Engineer: The target is an M67 family metallopeptidase from unclassified Chloroflexota: MNFFIKRAALANIEQLAREGFPYEICGFLGGSVLGQAIELKPTRNISGQPQVEYNIAPEQTLETLLAFEVRGMKLTGVYHSHPRYPARPSQTDIRLADLPGVMYLITSVYENNNGTLDCETRAYRIEKGRAHETKLEVI

The starting design is a 90-residue minibinder: MKYIRLVTKNDPELVRLIRRALEQNPSFTKESDNEYSAPISDVSLRFIEDEESDTLYLEIRGPDDEAEKLAEFFIKSLGFEVVEEREVEQ

Here is the predicted structure of the unmutated complex.
Amino acid sequence: MNFFIKRAALANIEQLAREGFPYEICGFLGGSVLGQAIELKPTRNISGQPQVEYNIAPEQTLETLLAFEVRGMKLTGVYHSHPRYPARPSQTDIRLADLPGVMYLITSVYENNNGTLDCETRAYRIEKGRAHETKLEVI
Amino acid sequence: MKYIRLVTKNDPELVRLIRRALEQNPSFTKESDNEYSAPISDVSLRFIEDEESDTLYLEIRGPDDEAEKLAEFFIKSLGFEVVEEREVEQ
Repeated sequence: MNFFIKRAALANIEQLAREGFPYEICGFLGGSVLGQAIELKPTRNISGQPQVEYNIAPEQTLETLLAFEVRGMKLTGVYHSHPRYPARPSQTDIRLADLPGVMYLITSVYENNNGTLDCETRAYRIEKGRAHETKLEVI
Repeated sequence: MKYIRLVTKNDPELVRLIRRALEQNPSFTKESDNEYSAPISDVSLRFIEDEESDTLYLEIRGPDDEAEKLAEFFIKSLGFEVVEEREVEQ
């Protein structure tokens, strides 16, 4: 099944990933229904190893989840970036993924020969220690 | 390490919402019915309901900056007030 993301939301994720290079950025995605992302909430990465790892600031997680609850918005995804490595979940990403129905979006950021940064974003459903790529559709 | 104790009026709906948000938060692990920890940031929090005074306490422990940021969220966004703040050992 596909995961649907608003064009503006995907563009924002990729811009944040470029701006944060070479550090991992992270945040949440919200939608009216599961399988959809129409809004993002950027968060701080508080990892001690932010070039290869992300950890979302706990107070921003609480803020986002409560704000979504009050607004009737669903938490539909979590995004983070991979500077200089593929848009595939690491073993750490897989271990930490424990939300049912939530999509994990990973944006690879890599340097071009002309000094610009390009992005590739992929979506994964991660359940019980396994990751399955899901087609990401822009809406 | 810092210990911060917060207080607000005991509101069962507020407690339910906070518990749900913590349990949906991939950064937190439920340690018991009233205790949650975020092991990577090394913070923990504990709810204490005092039915006699209709009061909800929230205890936060962790590294100074992380504990303060978590406390600041509860203070600014949910109306908790600081009752006690002190440096502590592990």

Which site are we considering?

Analyst: A largely helical surface from target Pro58 to Val70, mixing leucines and glutamates, together with strand residue Leu75 and loop residues Asp98, Leu99, Pro100 and Val102. All structures and binding outcomes here are computed, not measured. The starting design has no reliable placement on the target, so it has no dependable contacts.

Engineer: What does Gln24→Ser do in the binder's first helix?

Analyst: It gives a predicted loss. The binder still has no defined position, so contacts cannot explain why.

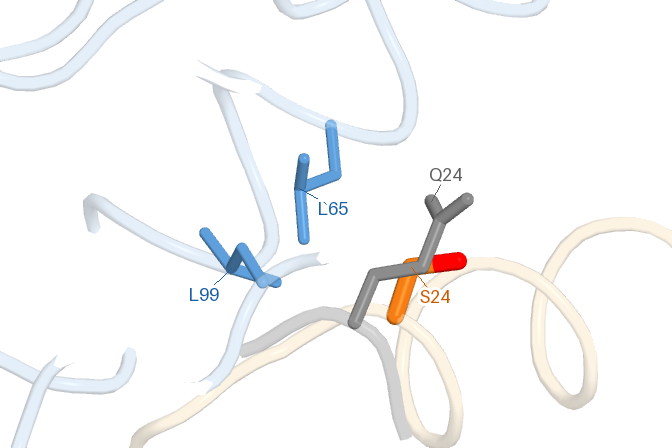
Binder Gln24→Ser is shown with target Leu65 and Leu99, with the old side chain gray, the new one orange and target residues blue. Only one of the repeated predictions is pictured each time, with dashes for its possible hydrogen bonds; some don't hold up in repeat predictions, and the text doesn't count them.

Engineer: And Ala21→Gly with Gln24→Phe, in the same helix?

Analyst: The pair is expected to reduce affinity, and placement stays uncertain. Glycine tends to weaken helices, but its effect isn't isolated here.

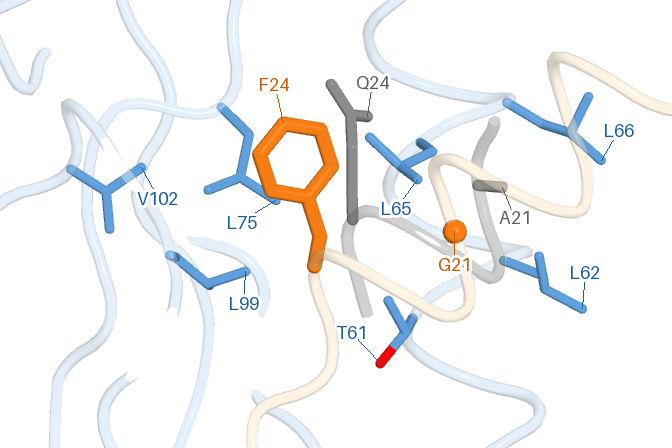
Binder Ala21→Gly and Gln24→Phe are shown with target Thr61, Leu62, Leu65, Leu66, Leu75, Leu99 and Val102.

Engineer: What about Ala21→Lys, plus Glu66→Trp in the binder's second helix?

Analyst: This variant is predicted to destabilize the complex. Again there is no trustworthy interface to interpret.

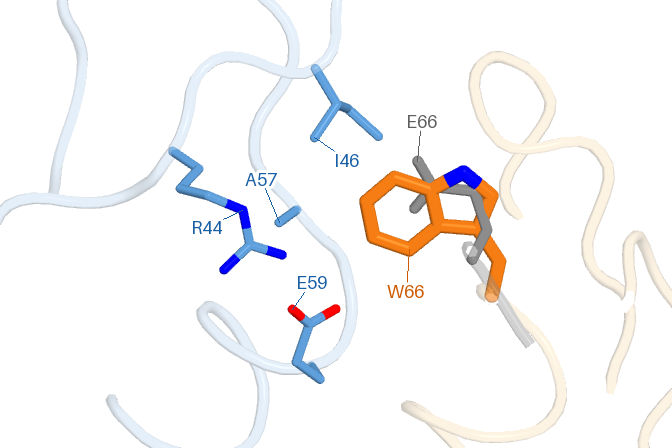
Binder Glu66→Trp is shown with target Arg44, Ile46, Ala57 and Glu59.

Engineer: Suppose we combine Phe28→Gly in a binder loop with Glu66→Asp and Phe73→Ile in the second helix.

Analyst: That is a predicted loss, with docking still unresolved and no way to separate the edits. The starting design remains the incumbent.

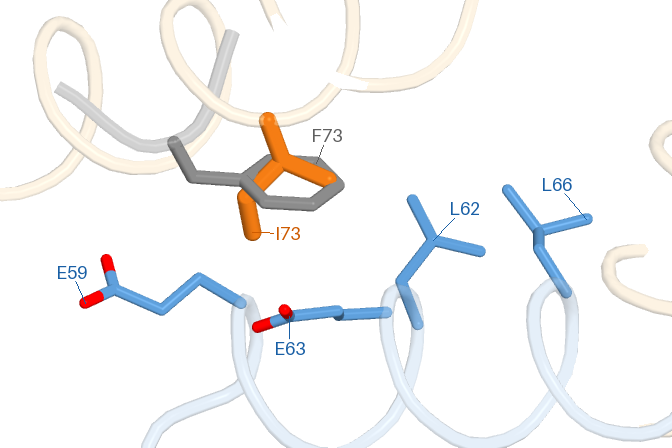
Binder Phe73→Ile is shown with target Glu59, Leu62, Glu63 and Leu66.

Engineer: How does Asn25→Phe, just after the first helix, fare with Lys69→Ala in the second?

Analyst: Together they are expected to reduce affinity. Neither residue has dependable contacts before or after, leaving the cause open.

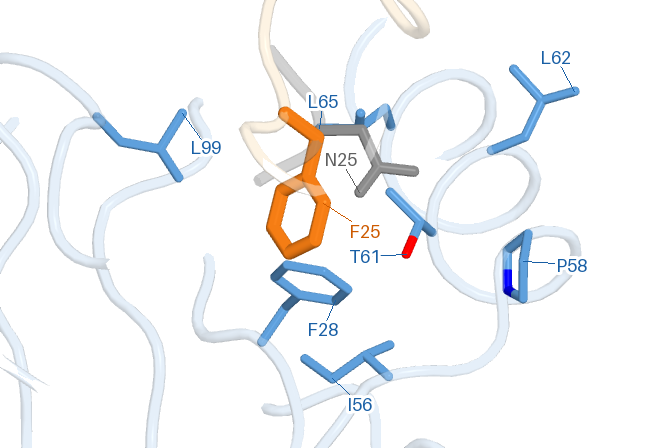
Binder Asn25→Phe is shown with target Phe28, Ile56, Pro58, Thr61, Leu62, Leu65 and Leu99.

Engineer: And Phe73→Val alone, in the second helix?

Analyst: A large predicted gain makes this the incumbent. The binder now takes a defined position, with Val73 against target Glu59, Leu62 and Glu63. A compact hydrophobic side chain plausibly fits beside the leucine and the glutamates' carbon stems, where a bulky ring may have kept the helices apart.

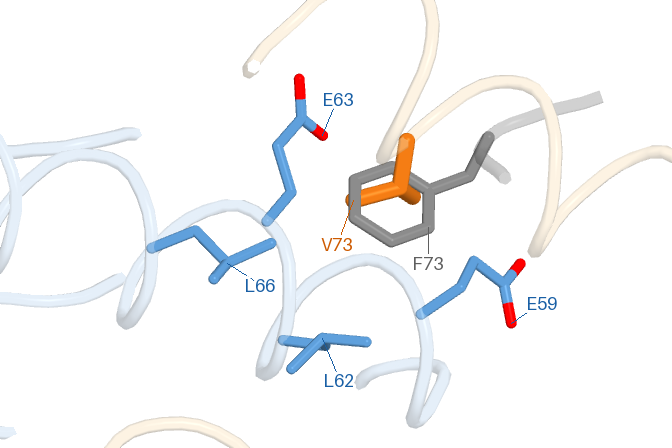
Binder Phe73→Val is shown with target Glu59, Leu62, Glu63 and Leu66.

Engineer: From there, what about Leu17→Ile with Asn25→Phe?

Analyst: Binder Leu17, in the first helix, rests against target Glu69 and Val70. Asn25 touches target Thr61 and hydrogen-bonds to the backbone of Pro58. The variant is predicted to stabilize the complex, and both edits carry forward. Ile17 keeps the same neighbors, while Phe25 trades the hydrogen bond for packing against target Pro58, Thr61, Leu62 and Leu65. Covering that mostly nonpolar patch probably helps, though neither edit is isolated. Phe25 also appeared in an earlier predicted loss, so its value may depend on the surrounding sequence.

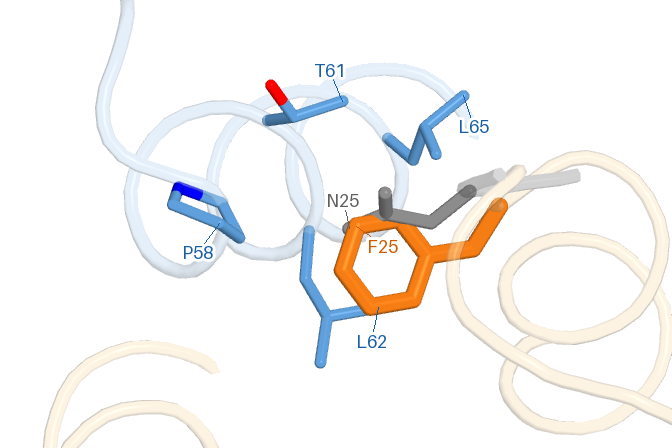
Binder Asn25→Phe is shown with target Pro58, Thr61, Leu62 and Leu65.

Engineer: Binder Leu78, in the second helix, lies against target Leu66. What does Leu78→Gln do?

Analyst: It is expected to reduce affinity. The glutamine only grazes target Leu66 and Val70, suggesting that a polar amide poorly replaces leucine-to-leucine contact.

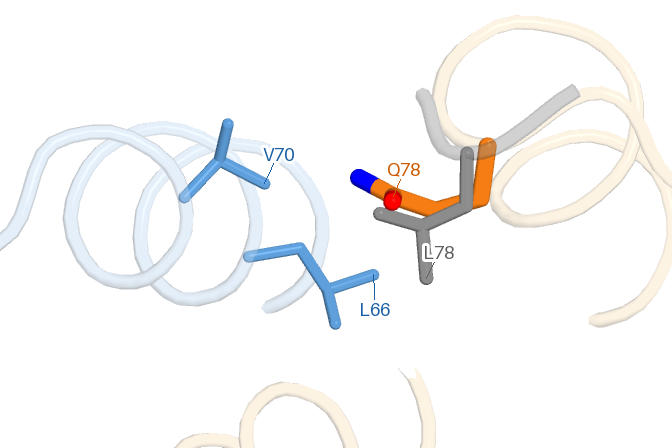
Binder Leu78→Gln is shown with target Leu66 and Val70.

Engineer: And Val83→Ile, at a binder strand position with no consistent target contact?

Analyst: Predicted binding is essentially unchanged, so the incumbent stays. Isoleucine doesn't engage the target either.

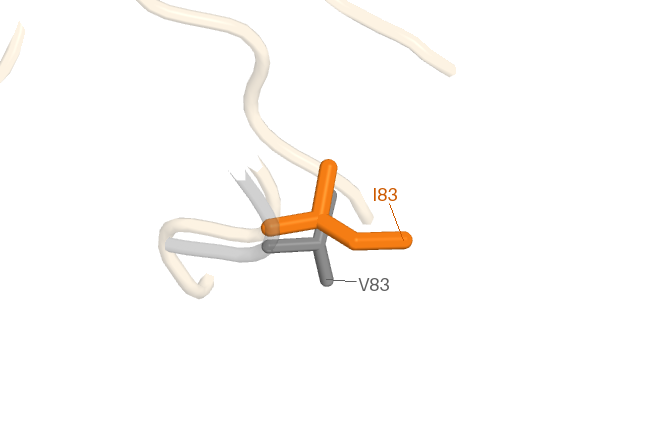
Binder Val83→Ile is shown, with no target residue close enough to draw.

Engineer: What happens with Ile18→Leu, Tyr36→Phe and Ile40→Val together?

Analyst: Binder Ile18, in the first helix, just brushes target Leu66, while Tyr36 in a strand and Ile40 in a loop have no lasting target contacts. The combination brings a predicted gain and becomes the incumbent. Yet Leu18 still only brushes Leu66, the other positions stay off the interface, and binder Leu22 loses its contact with target Leu62. The contacts don't explain this result, although better packing within the binder is possible.

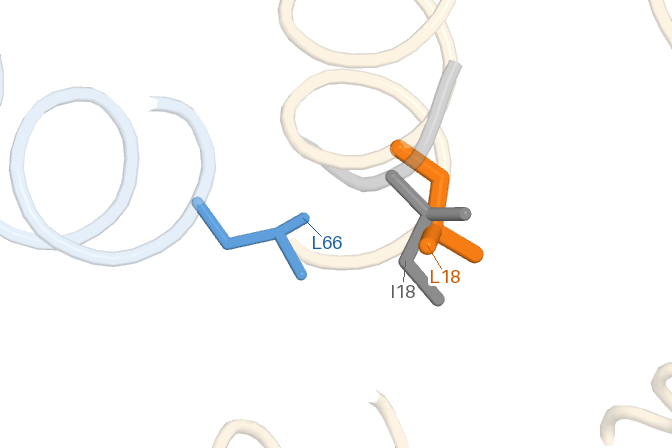
Binder Ile18→Leu is shown with target Leu66.

Engineer: In the binder's helices, Ala21 meets target Leu65 and Leu66, and Val73 meets Glu59, Leu62 and Glu63. How do Ala21→Val and Val73→Ile fare?

Analyst: They are predicted to destabilize the complex. Val21 additionally reaches target Glu69, and Ile73 keeps the same partners. Either larger side chain could crowd a close fit, so more contact need not help.

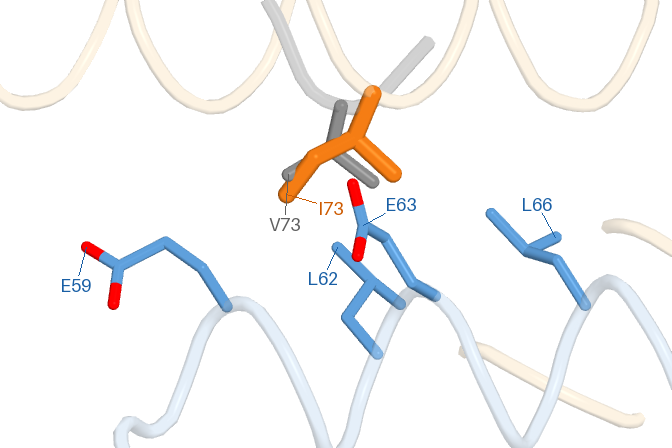
Binder Val73→Ile is shown with target Glu59, Leu62, Glu63 and Leu66.

Engineer: Consider Ser41→Gly in a binder loop and Lys76→Asp in the second helix, where neither original residue regularly touches the target.

Analyst: The result is a predicted loss. Gly41 makes glancing contact with target Pro58, and Asp76 stays off the interface. Binder Arg20 also comes near a like charge, target Lys74. That repulsion may contribute, as may aspartate's poor fit in helices.

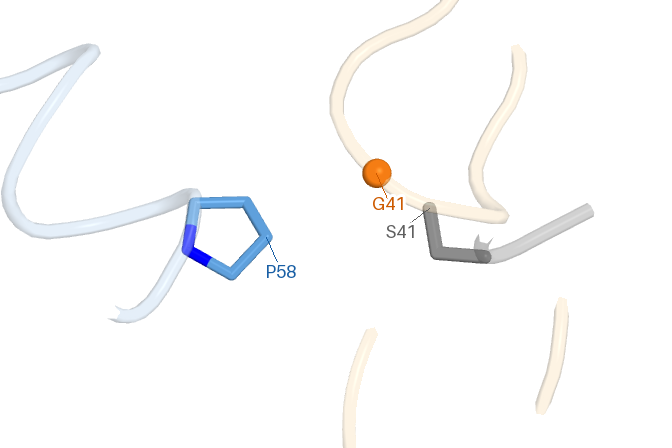
Binder Ser41→Gly is shown with target Pro58, with the old binder laid onto the new pose.

Engineer: What about Leu18→Met, Phe25→Trp and Pro26→His?

Analyst: Binder Leu18 skims target Leu66, Phe25 covers Pro58, Thr61, Leu62 and Leu65, and the loop's Pro26 sits against Asp98 and Leu99. The variant is expected to reduce affinity. Met18 still skims Leu66, but Trp25 now meets target Phe28, Tyr54, Ile56, Thr61, Val78, Leu99 and Tyr104, while His26 moves to Leu96. The larger ring, or the loss of proline's rigidity, may pull the loop from a better arrangement.

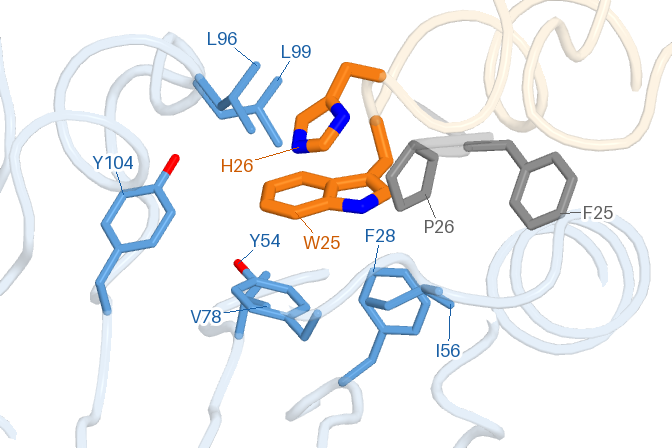
Binder Phe25→Trp and Pro26→His are shown with target Phe28, Tyr54, Ile56, Val78, Leu96, Leu99 and Tyr104, with the old binder laid onto the new pose.

Engineer: Binder Thr29, in a strand, has no persistent target contact. Does Thr29→Arg matter?

Analyst: Expected affinity stays about level. The arginine finds no steady partner on the target and isn't kept.

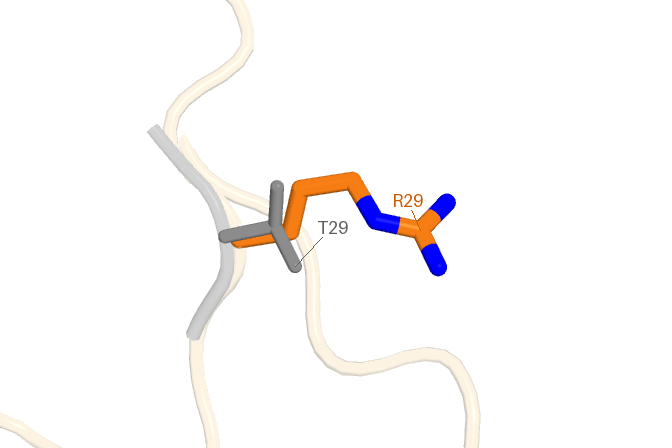
Binder Thr29→Arg is shown, with no target residue close enough to draw.

Engineer: And Ala21→Ser, Pro26→Arg and Leu70→Phe?

Analyst: Binder Ala21 contacts target Leu65 and Leu66, Pro26 contacts Asp98 and Leu99, and Leu70, in the second helix, lightly touches Leu62. These edits give a large predicted loss, and the binder shifts. Ser21 retains only Leu65. Arg26 lies against target Leu96 and forms a salt bridge with Asp98, while Phe70 meets Pro58, Glu59 and Leu62.

Binder Leu18, Phe25 and Phe28 also gain packing against target Leu66, Leu99 and Pro58, respectively. But the first helix loses its contacts from Ile17 to target Val70, Arg20 to Glu69 and Gln24 to Leu65. Unseating that helix probably costs more than the new contacts repay.

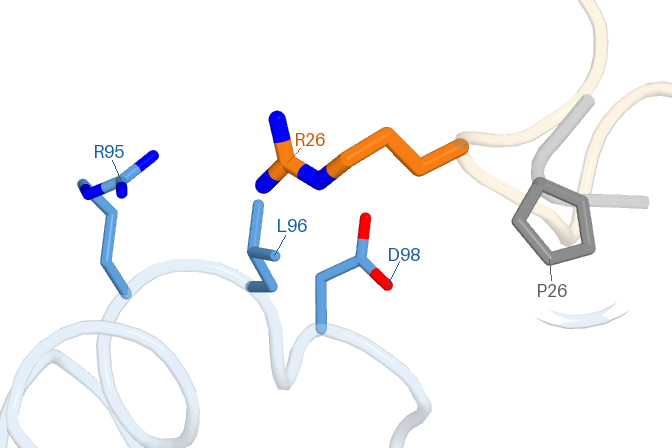
Binder Pro26→Arg is shown with target Arg95, Leu96 and Asp98, with the old binder laid onto the new pose.

Engineer: Binder Arg20, in the first helix, leans on target Glu69. What does Arg20→His do?

Analyst: It is predicted to destabilize the complex. His20 keeps that contact and adds a hydrogen bond to Glu69, which also gains a salt bridge from binder Arg16. Those contacts don't explain the loss, though arginine's positive charge and helix preference may suit the position better.

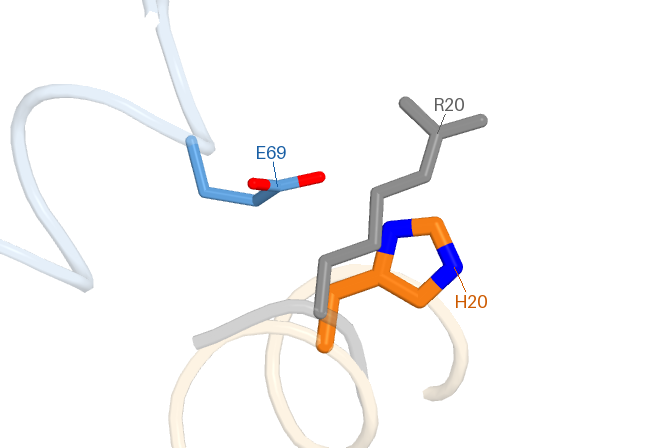
Binder Arg20→His is shown with target Glu69.

Engineer: Which design comes out best overall?

Analyst: The incumbent carrying Leu17→Ile, Ile18→Leu, Asn25→Phe, Tyr36→Phe, Ile40→Val and Phe73→Val. It shows a large predicted gain over the start and a confidently modelled interface: MKYIRLVTKNDPELVRILRRALEQFPSFTKESDNEFSAPVSDVSLRFIEDEESDTLYLEIRGPDDEAEKLAEVFIKSLGFEVVEEREVEQ

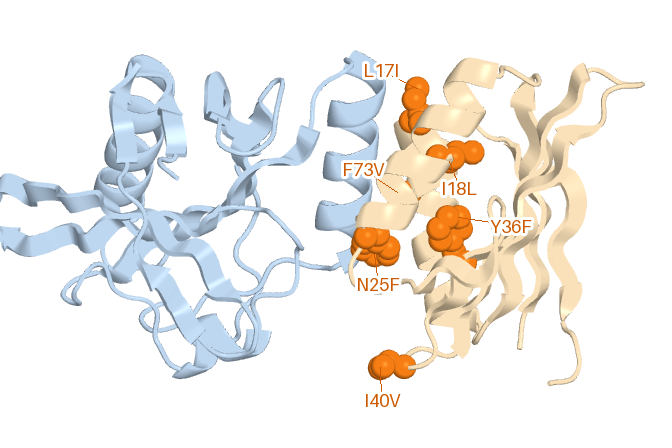
The final complex is shown with the target pale blue, the binder pale orange and side chains that differ from the start as orange spheres.

Engineer: So what does this target want from a binder?

Analyst: The predictions favor close hydrophobic coverage of target Leu62, Leu65 and Leu66. The binder's second helix supplies compact Val73 beside Leu62, Phe74 across Leu62 and Leu66, and Ser77 and Leu78 against Leu66. The first helix supplies small Ala21 against Leu65 and Leu66, hydrophobic Ile17 at Glu69 and Val70, and positive Arg20 at Glu69. Binder Gln24 touches Leu65 and hydrogen-bonds to the backbone of target Leu75. In the loop, aromatic Phe25 covers the patch from Pro58 to Leu65, and Pro26 meets Asp98 and Leu99.

The predictions disfavor phenylalanine at binder position 73, glutamine at 78 and histidine at 20. With less certainty, since those edits came in groups, they also disfavor enlarging Ala21 or Phe25 and replacing Pro26. Keeping both helices seated appears to matter more than adding a hydrogen bond or salt bridge.